The target is a Roadblock/LAMTOR2 domain-containing protein from Myxococcia.

Target sequence: MNSTARSPIRVTPLPRPGRRVAERRKQRSKGTGDAIELALSAAAQGSDLDVVLIADDYGMLVASSSTDLDLEMLAAITPIVSRGRAKATIKRNGEHRDLSVKSIKVLGETLHVAALGGQPSTRALGVMRSVTAARRILG

Starting binder: ISEEERKIAEEVFESLMKFMGIVTGINSIDDKLEIGEAFMRRRGVPPESIERMKPYLREMLERAQ

The two are predicted to dock like this:
Amino acid sequence: MNSTARSPIRVTPLPRPGRRVAERRKQRSKGTGDAIELALSAAAQGSDLDVVLIADDYGMLVASSSTDLDLEMLAAITPIVSRGRAKATIKRNGEHRDLSVKSIKVLGETLHVAALGGQPSTRALGVMRSVTAARRILG
Amino acid sequence: ISEEERKIAEEVFESLMKFMGIVTGINSIDDKLEIGEAFMRRRGVPPESIERMKPYLREMLERAQ
Repeated sequence: MNSTARSPIRVTPLPRPGRRVAERRKQRSKGTGDAIELALSAAAQGSDLDVVLIADDYGMLVASSSTDLDLEMLAAITPIVSRGRAKATIKRNGEHRDLSVKSIKVLGETLHVAALGGQPSTRALGVMRSVTAARRILG
Repeated sequence: ISEEERKIAEEVFESLMKFMGIVTGINSIDDKLEIGEAFMRRRGVPPESIERMKPYLREMLERAQ
């Protein structure tokens, strides 16, 4: 009978504090991606936003909250919006939704945190929460 | 540009025009071209090919105005 030493996907929901060195490195990489996306989802939900995402300066998606939106297109415009060259709105369900973008530096790389929808002040709070999470988790 | 590069640029142009149907506030050709570059990167197009393809994509964007 062949079983892996760890079966993280099939293991019960119990916490698993024990780790091997190689598994911990893999789990830390996967855990970082999962942790950032959970944090973005919490920020989006807490501020009633359609989505929060992080893109790099080339317009490539780094991470996002859970959404059914086309993230590749949204990621592509974030550098343009972040530089103040355009004020973009996205049509969704017959309504126009505003996009707010905040740029940060993480480990020498420029990242853009973008949030779509909601009200202006709560959207700004959602962005700042997401910036805080990005600096802690990706930094 | 190669035949493959031309086909990819045309597909990127079509995707970009669909995207422009749902976004407002992005009006300049330079900004649209930058979005097109991101679409090419997503598809794995190397940077030197992107630079060769940009004039063709720009021409298509200008004609669509």

All structures and binding effects here are computed predictions, not results measured at the bench.

Does T24H cost the binder predicted affinity? The original loop residue, Thr24, hydrogen-bonds to target Thr89, both backbone to backbone and through a side-chain contact. Predicted affinity is preserved. His24 keeps the backbone bond and trades the other for packing against target His96, perhaps an even exchange. With no gain, the starting sequence remains the working design.

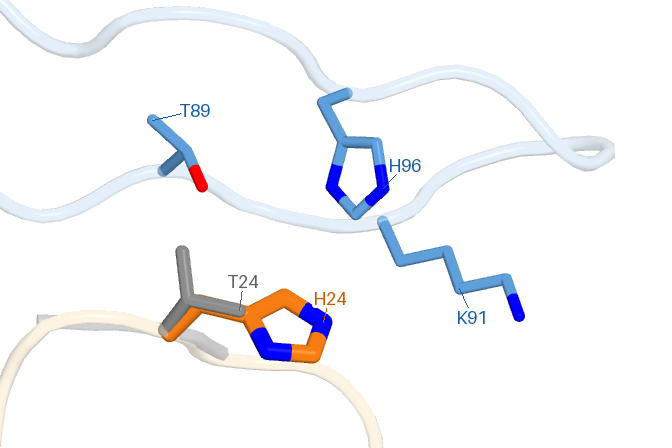
T24H, with the old side chain in gray overlaid on the new in orange, and target Thr89, Lys91 and His96 in blue. Dashes in these pictures mark polar contacts in a single prediction; the discussion ignores those that don't recur across predictions.

What's the binding outcome of T24S+E34W+R41F? Besides Thr24, this changes two residues in the binder's second helix: Glu34, which packs against target Ile80 and forms salt bridges with Arg83 and Arg85, and Arg41, which lies against target Tyr58 and Met60 and hydrogen-bonds to the Tyr58 backbone.

The prediction is a reduction. The binder shifts, and Trp34 and Phe41 reach the target's N-terminal stretch. That new packing may not repay the polar contacts they give up.

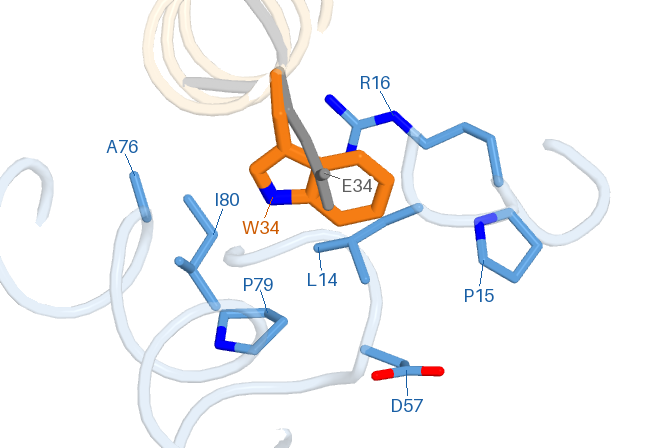
E34W, old binder overlaid on the new pose, near target Leu14, Pro15, Arg16, Pro79 and Ile80.

Is E34D, which shortens the acid facing target Ile80, Arg83 and Arg85, expected to make binding worse? Yes, in the model. Asp34 still pairs with Arg85 but loses Arg83 and Ile80, suggesting that reach matters here as well as charge.

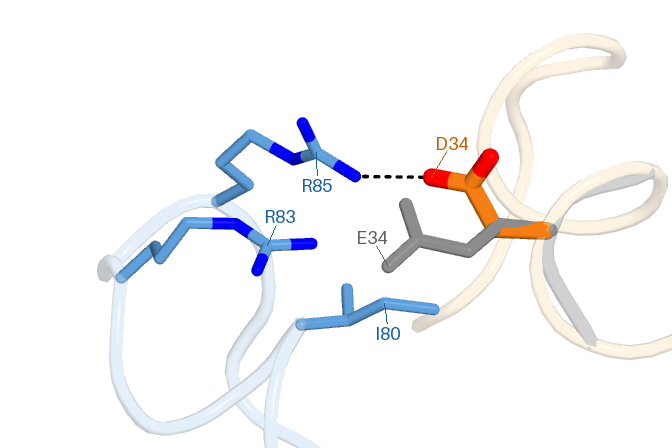
E34D, old binder overlaid on the new pose, with target Ile80, Arg83 and Arg85.

Does I22Y+E34S+R41F lose computed affinity? Ile22, in the binder's first helix, shares a backbone hydrogen bond with target Lys91, while Glu34 and Arg41 hold the target around Ile80 and Tyr58.

Yes, predicted affinity falls sharply. Tyr22 keeps the backbone bond, but Ser34 only grazes target Ile80 and Phe41 hardly reaches Met60. The second helix's weakened grip is a plausible cause.

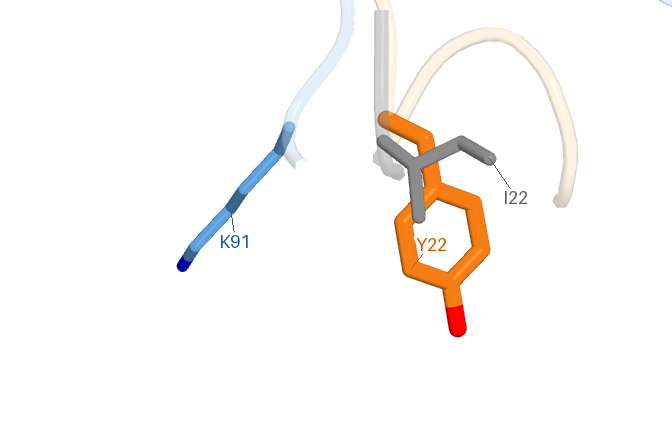
I22Y beside target Lys91.

What comes of I22W alone, at the position bonded to target Lys91? Computed binding declines. Trp22 keeps the same backbone bond, so the contacts don't explain the drop, though a bulky ring may be awkward here.

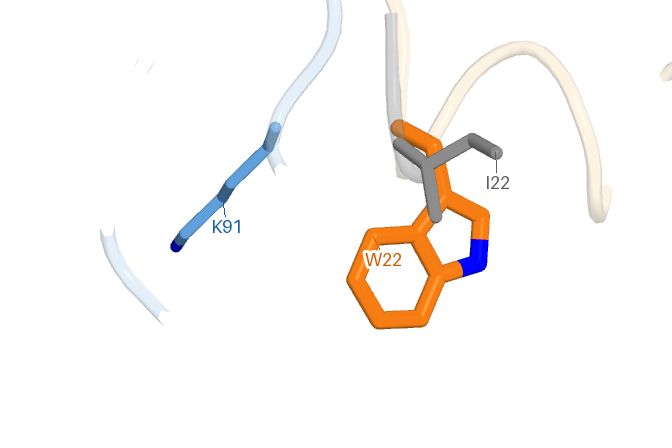
I22W beside target Lys91.

Is I26Y+R41K+R42E expected to bind worse? In the binder's loop, Ile26 rests on target Ile77 and Ala88. Arg41 holds target Tyr58, and Arg42 packs against target Met60 and Glu72, forming a salt bridge with the latter.

Yes, it is predicted to be far worse, and the binder cannot be placed reliably. An acid facing Glu72 could be repelled, and a tyrosine could crowd the loop.

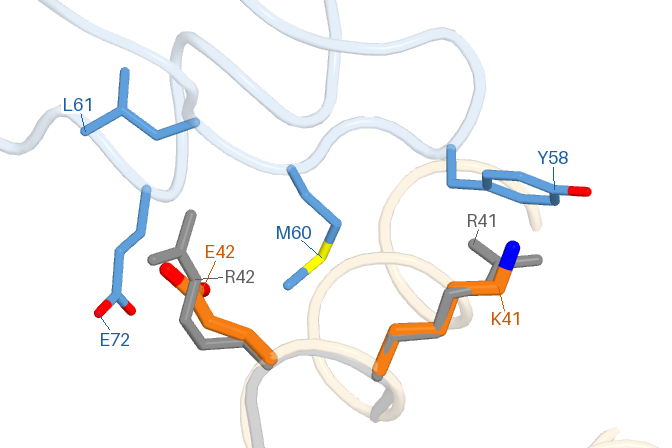
R42E and R41K, laid onto the earlier pose, with target Tyr58, Met60, Leu61 and Glu72.

Does I26M, which keeps a hydrophobic residue over target Ile77 and Ala88, lose modelled affinity? Yes, the predicted loss is large. Met26 touches target Ile77, Ile80 and Ala86 but leaves Ala88, and binder Arg41 loses its bond to target Tyr58. The site seems to favor isoleucine's compact, branched shape over a flexible chain.

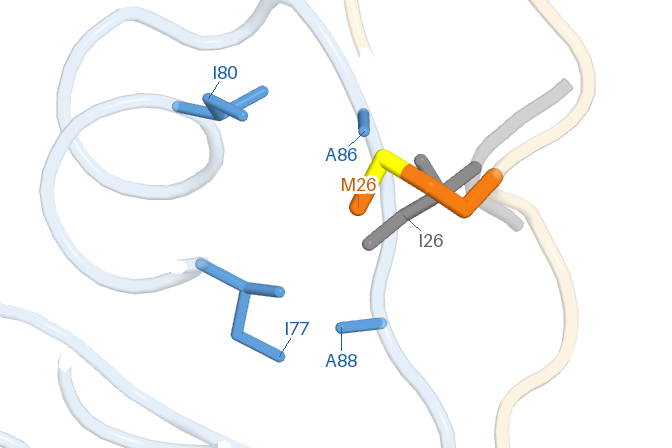
I26M among target Ile77, Ile80, Ala86 and Ala88.

How does binding respond to F19I+D31P+R41L? Phe19, on the first helix, covers target Met73 and Ile77. On the second, Asp31 touches target Ile80 and pairs with Arg85, while Arg41 bonds to target Tyr58.

Modelled binding drops steeply. The binder shifts, Ile19 retains only Met73, Pro31 makes scant contact and Leu41 touches Tyr58 without the hydrogen bond. Any of these losses could contribute, and proline may also disturb its helix.

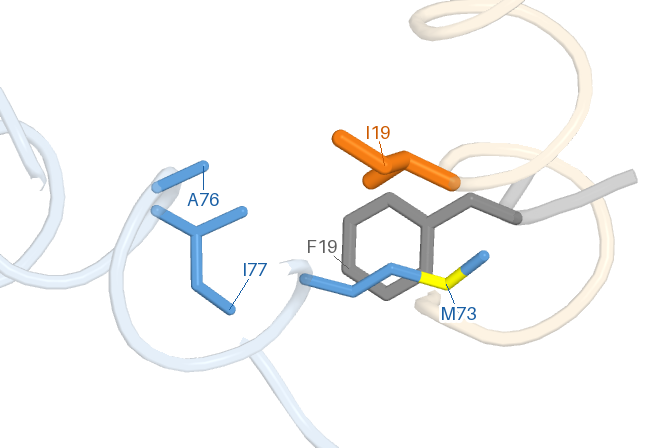
F19I with target Met73, Ala76 and Ile77.

Is F19I+E34I+R41Y predicted to bind worse? It replaces the ring over target Met73 and Ile77, the acid paired with target Arg83 and Arg85, and the arginine bonded to target Tyr58.

Yes, computed binding is far worse. In a shifted pose, the new residues still touch target Met73, Ile80 and Tyr58, respectively, but the salt bridges and hydrogen bond are gone. Packing alone appears a poor substitute.

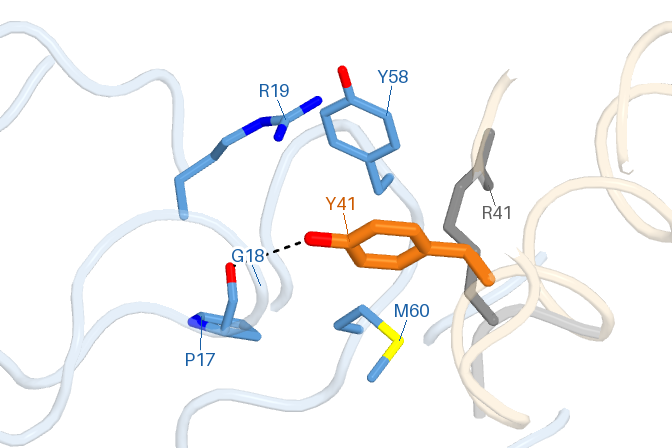
R41Y near target Arg19, Tyr58 and Met60.

Does F19Y, adding a hydroxyl to the ring over target Met73 and Ile77, lose computed affinity? No, it gains predicted affinity. Tyr19 leaves Ile77 but stays on Met73 and hydrogen-bonds to target Asp70, a polar contact that probably accounts for the gain. F19Y joins the working design.

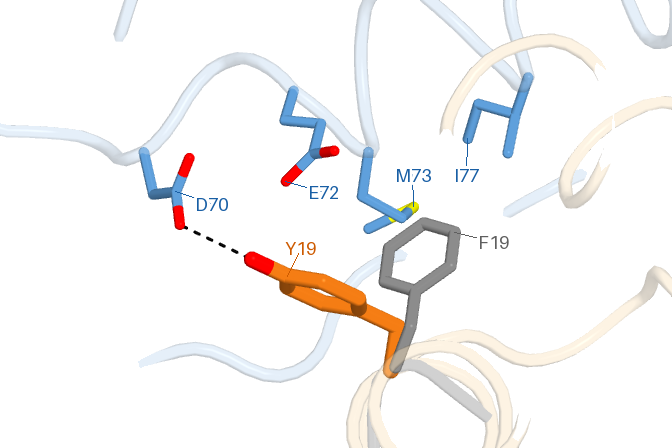
F19Y with target Asp70, Glu72, Met73 and Ile77.

What's the outcome of V23L+D31W+R42N? In the working design, loop residue Val23 touches target Met73, Asp31 meets target Ile80 and Arg85, and Arg42 leans on target Glu72.

A large reduction is predicted, with no dependable bound structure. Removing charges that complement the target while adding bulk elsewhere may be responsible.

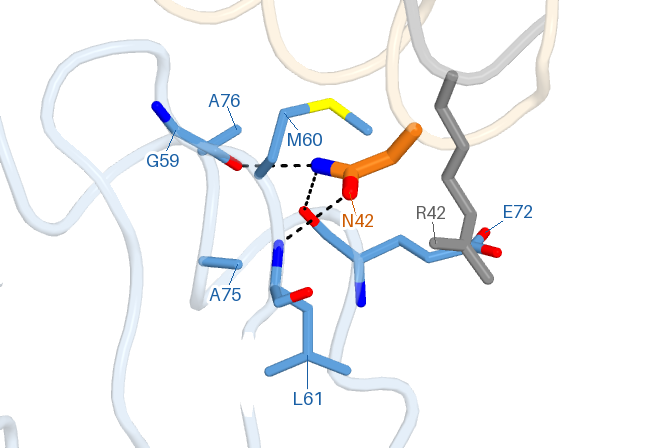
R42N near target Met60, Glu72 and Ala76.

Is Y19H+T24S+F39Y predicted to bind worse? Tyr19 contacts target Asp70 and Met73, Thr24 pairs backbones with target Thr89, and Phe39, on the second helix, sits against target Glu72, Met73 and Ala76.

No, it is expected to bind better. His19 and Ser24 preserve their predecessors' contacts, and Tyr39 stays on Met73 and Ala76. These conservative swaps leave no obvious explanation for the gain. All three enter the working design.

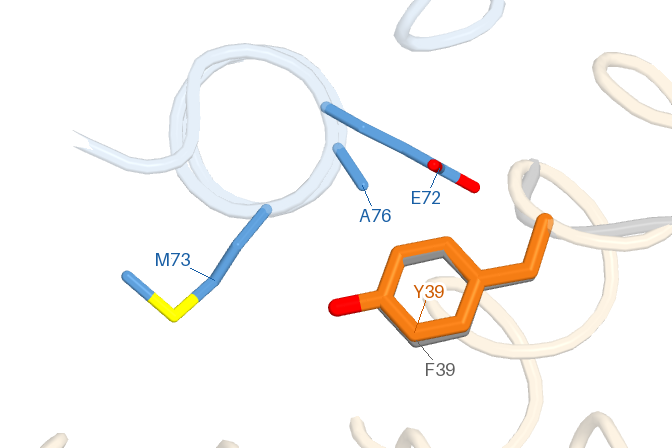
F39Y with target Glu72, Met73 and Ala76.

Does V23R+I26V+A38Q lose modelled affinity? Val23 and Ile26 cover target Met73, Ile77 and Ala88, while Ala38, on the second helix, sits against target Ala76.

Yes, predicted affinity plunges, and no trustworthy pose emerges. Long polar side chains at 23 and 38 probably fit this close, hydrophobic surface poorly.

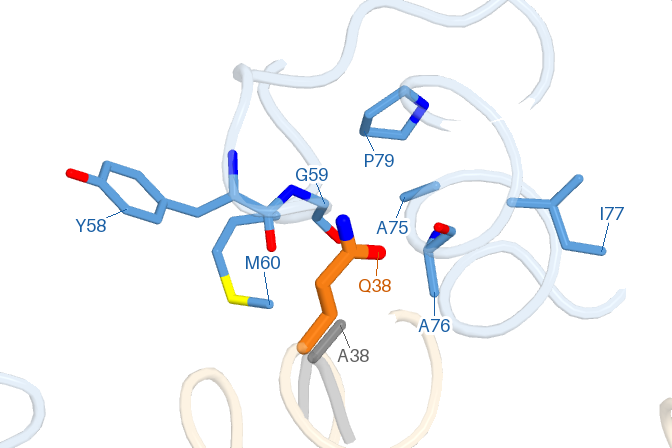
A38Q, laid onto the earlier pose, near target Tyr58, Gly59 and Ala76.

What does H19Y+G25V+A38L do to binding? His19 contacts target Asp70 and Met73, the loop's Gly25 just brushes target Ala86 and Lys87, and Ala38 faces target Ala76.

Computed binding is greatly reduced, and the binder's placement is uncertain. Tyrosine has already served well at 19, so suspicion falls on restricting the loop with valine or crowding the helix with leucine.

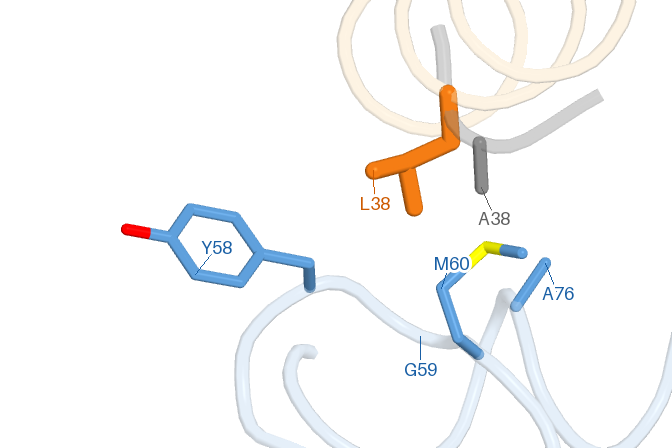
A38L with target Tyr58, Gly59, Met60 and Ala76.

Is I26S+Y39R+R42L expected to bind worse? Ile26 rests on target Ile77 and Ala88, Tyr39 on target Met73 and Ala76, and Arg42 on target Glu72.

Yes, much worse in the model, which finds no convincing complex. Two packing residues become strongly polar and a positive charge near Glu72 disappears, all plausible costs.

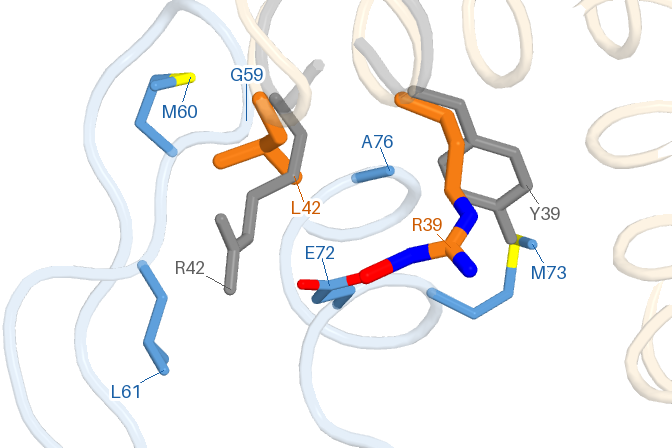
R42L and Y39R near target Met60, Glu72, Met73 and Ala76.

Does I22V+V23L+A38I give up predicted affinity? Ile22 and Val23 both touch target Met73 at this stage, and Ala38 meets target Ala76.

Yes, the computed loss is severe. Val22 keeps its contacts, Leu23 moves to target Ile77 and Ile90, and Ile38 adds target Tyr58 and Gly59. However, binder Ile35, Tyr39 and Arg41 each lose contacts, as though extra bulk at 38 props their helix away.

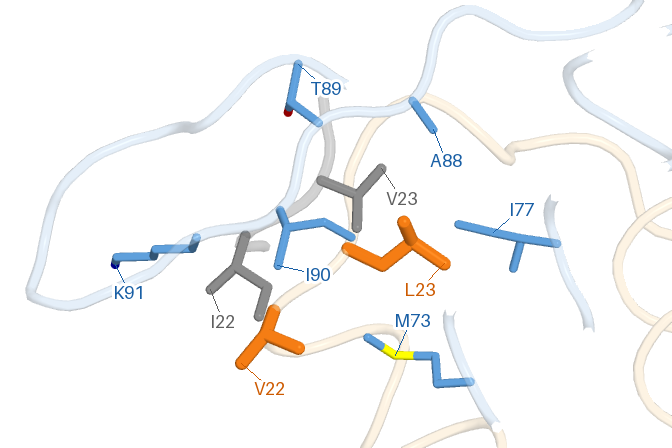
V23L and I22V with target Met73, Ile77, Ile90 and Lys91.

What's the binding outcome of I22S+E34Y+A38M? Ile22 contacts target Met73 and Lys91, Glu34 target Ile80 and Arg83, and Ala38 target Ala76.

The prediction is a steep reduction. Ser22 leaves Met73, Tyr34 keeps Ile80 without the salt bridge, and Met38 moves to target Tyr58. Binder Ile35, Tyr39 and Arg41 lose the same contacts as in the previous design, again suggesting crowding at 38.

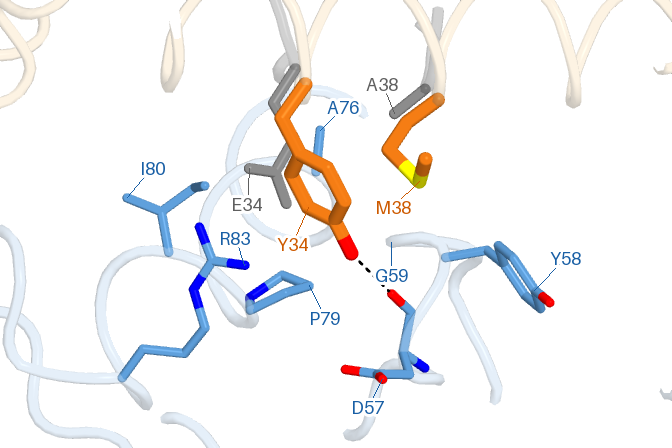
E34Y and A38M near target Tyr58, Ala76, Ile80 and Arg83.

Is I22T+V23L+Y39L expected to bind worse? All three original residues touch target Met73, and Tyr39 also covers target Ala76.

Yes, predicted binding is far weaker. Thr22 keeps only its backbone bond to target Lys91, Leu23 turns to target Ile77 and Ile90, and Leu39 to target Glu72. Their departure from Met73 may be the cost, even though binder Ile35 now reaches it.

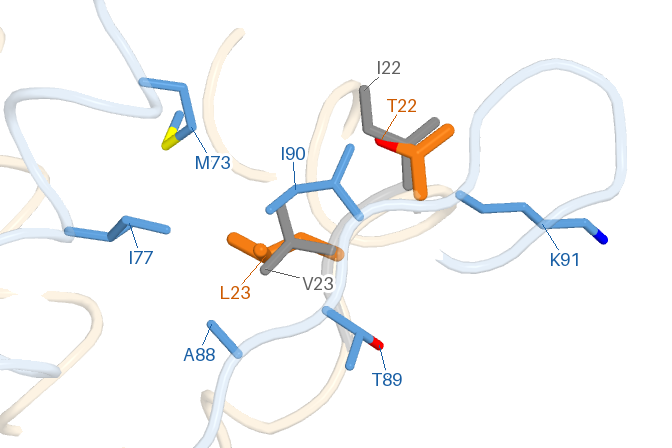
V23L and I22T with target Met73, Ile77, Ile90 and Lys91.

Does H19A+I22Q+R42K lose computed affinity? His19 contacts target Asp70 and Met73, Ile22 target Met73 and Lys91, and Arg42 target Glu72.

No, predicted affinity rises. Ala19 stays on Met73 without the Asp70 bond, Gln22 retains just the Lys91 backbone bond, and Lys42 remains against Glu72. Binder Val23 regains an earlier contact with target Ile90, perhaps because the loop settles better, but the contacts don't clearly explain the gain. All three mutations are kept.

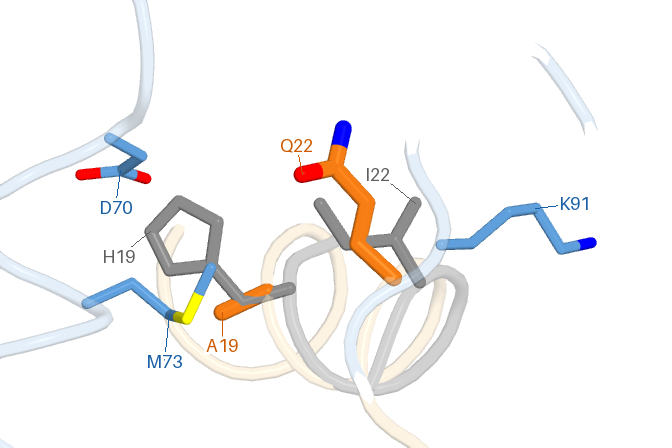
I22Q and H19A with target Asp70, Met73 and Lys91.

This last design is the best overall. It carries F19A+I22Q+T24S+F39Y+R42K relative to the start and is predicted to bind far better, with a confidently modelled interface.

Final binder: ISEEERKIAEEVFESLMKAMGQVSGINSIDDKLEIGEAYMRKRGVPPESIERMKPYLREMLERAQ

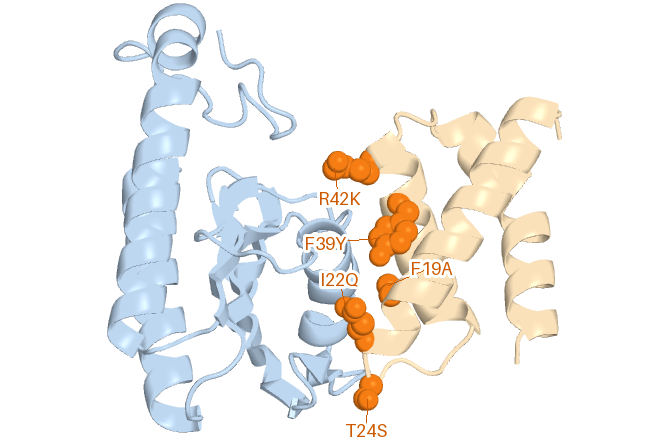
The final complex, with the target pale blue, the binder pale orange and side chains that differ from the start as orange spheres.

So what does this target want? The predictions favor snug hydrophobic packing over target Met73, Ala76, Ile77 and Ile80, supplied by binder Val23, Ile26, Ile35, a small Ala38 and an aromatic ring at 39. Binder positions 22 and 24 add backbone hydrogen bonds to target Lys91 and Thr89 and allow some side-chain variety. Position 19 can be tyrosine, histidine or alanine in suitable company, so its bond to target Asp70 is optional.

Around that core, the favored designs keep binder Asp31 beside target Ile80, Glu34 reaching target Arg83, Arg41 bonded to the backbone of target Tyr58, and positive residues at 42 and 43 beside target Glu72.

Single mutations argue against methionine at 26, aspartate at 34 and tryptophan at 22. The predictions also disfavor enlarging 23 or 38, removing the ring at 39 and dropping the positive charge at 41 or 42, although that evidence comes only from combined mutations.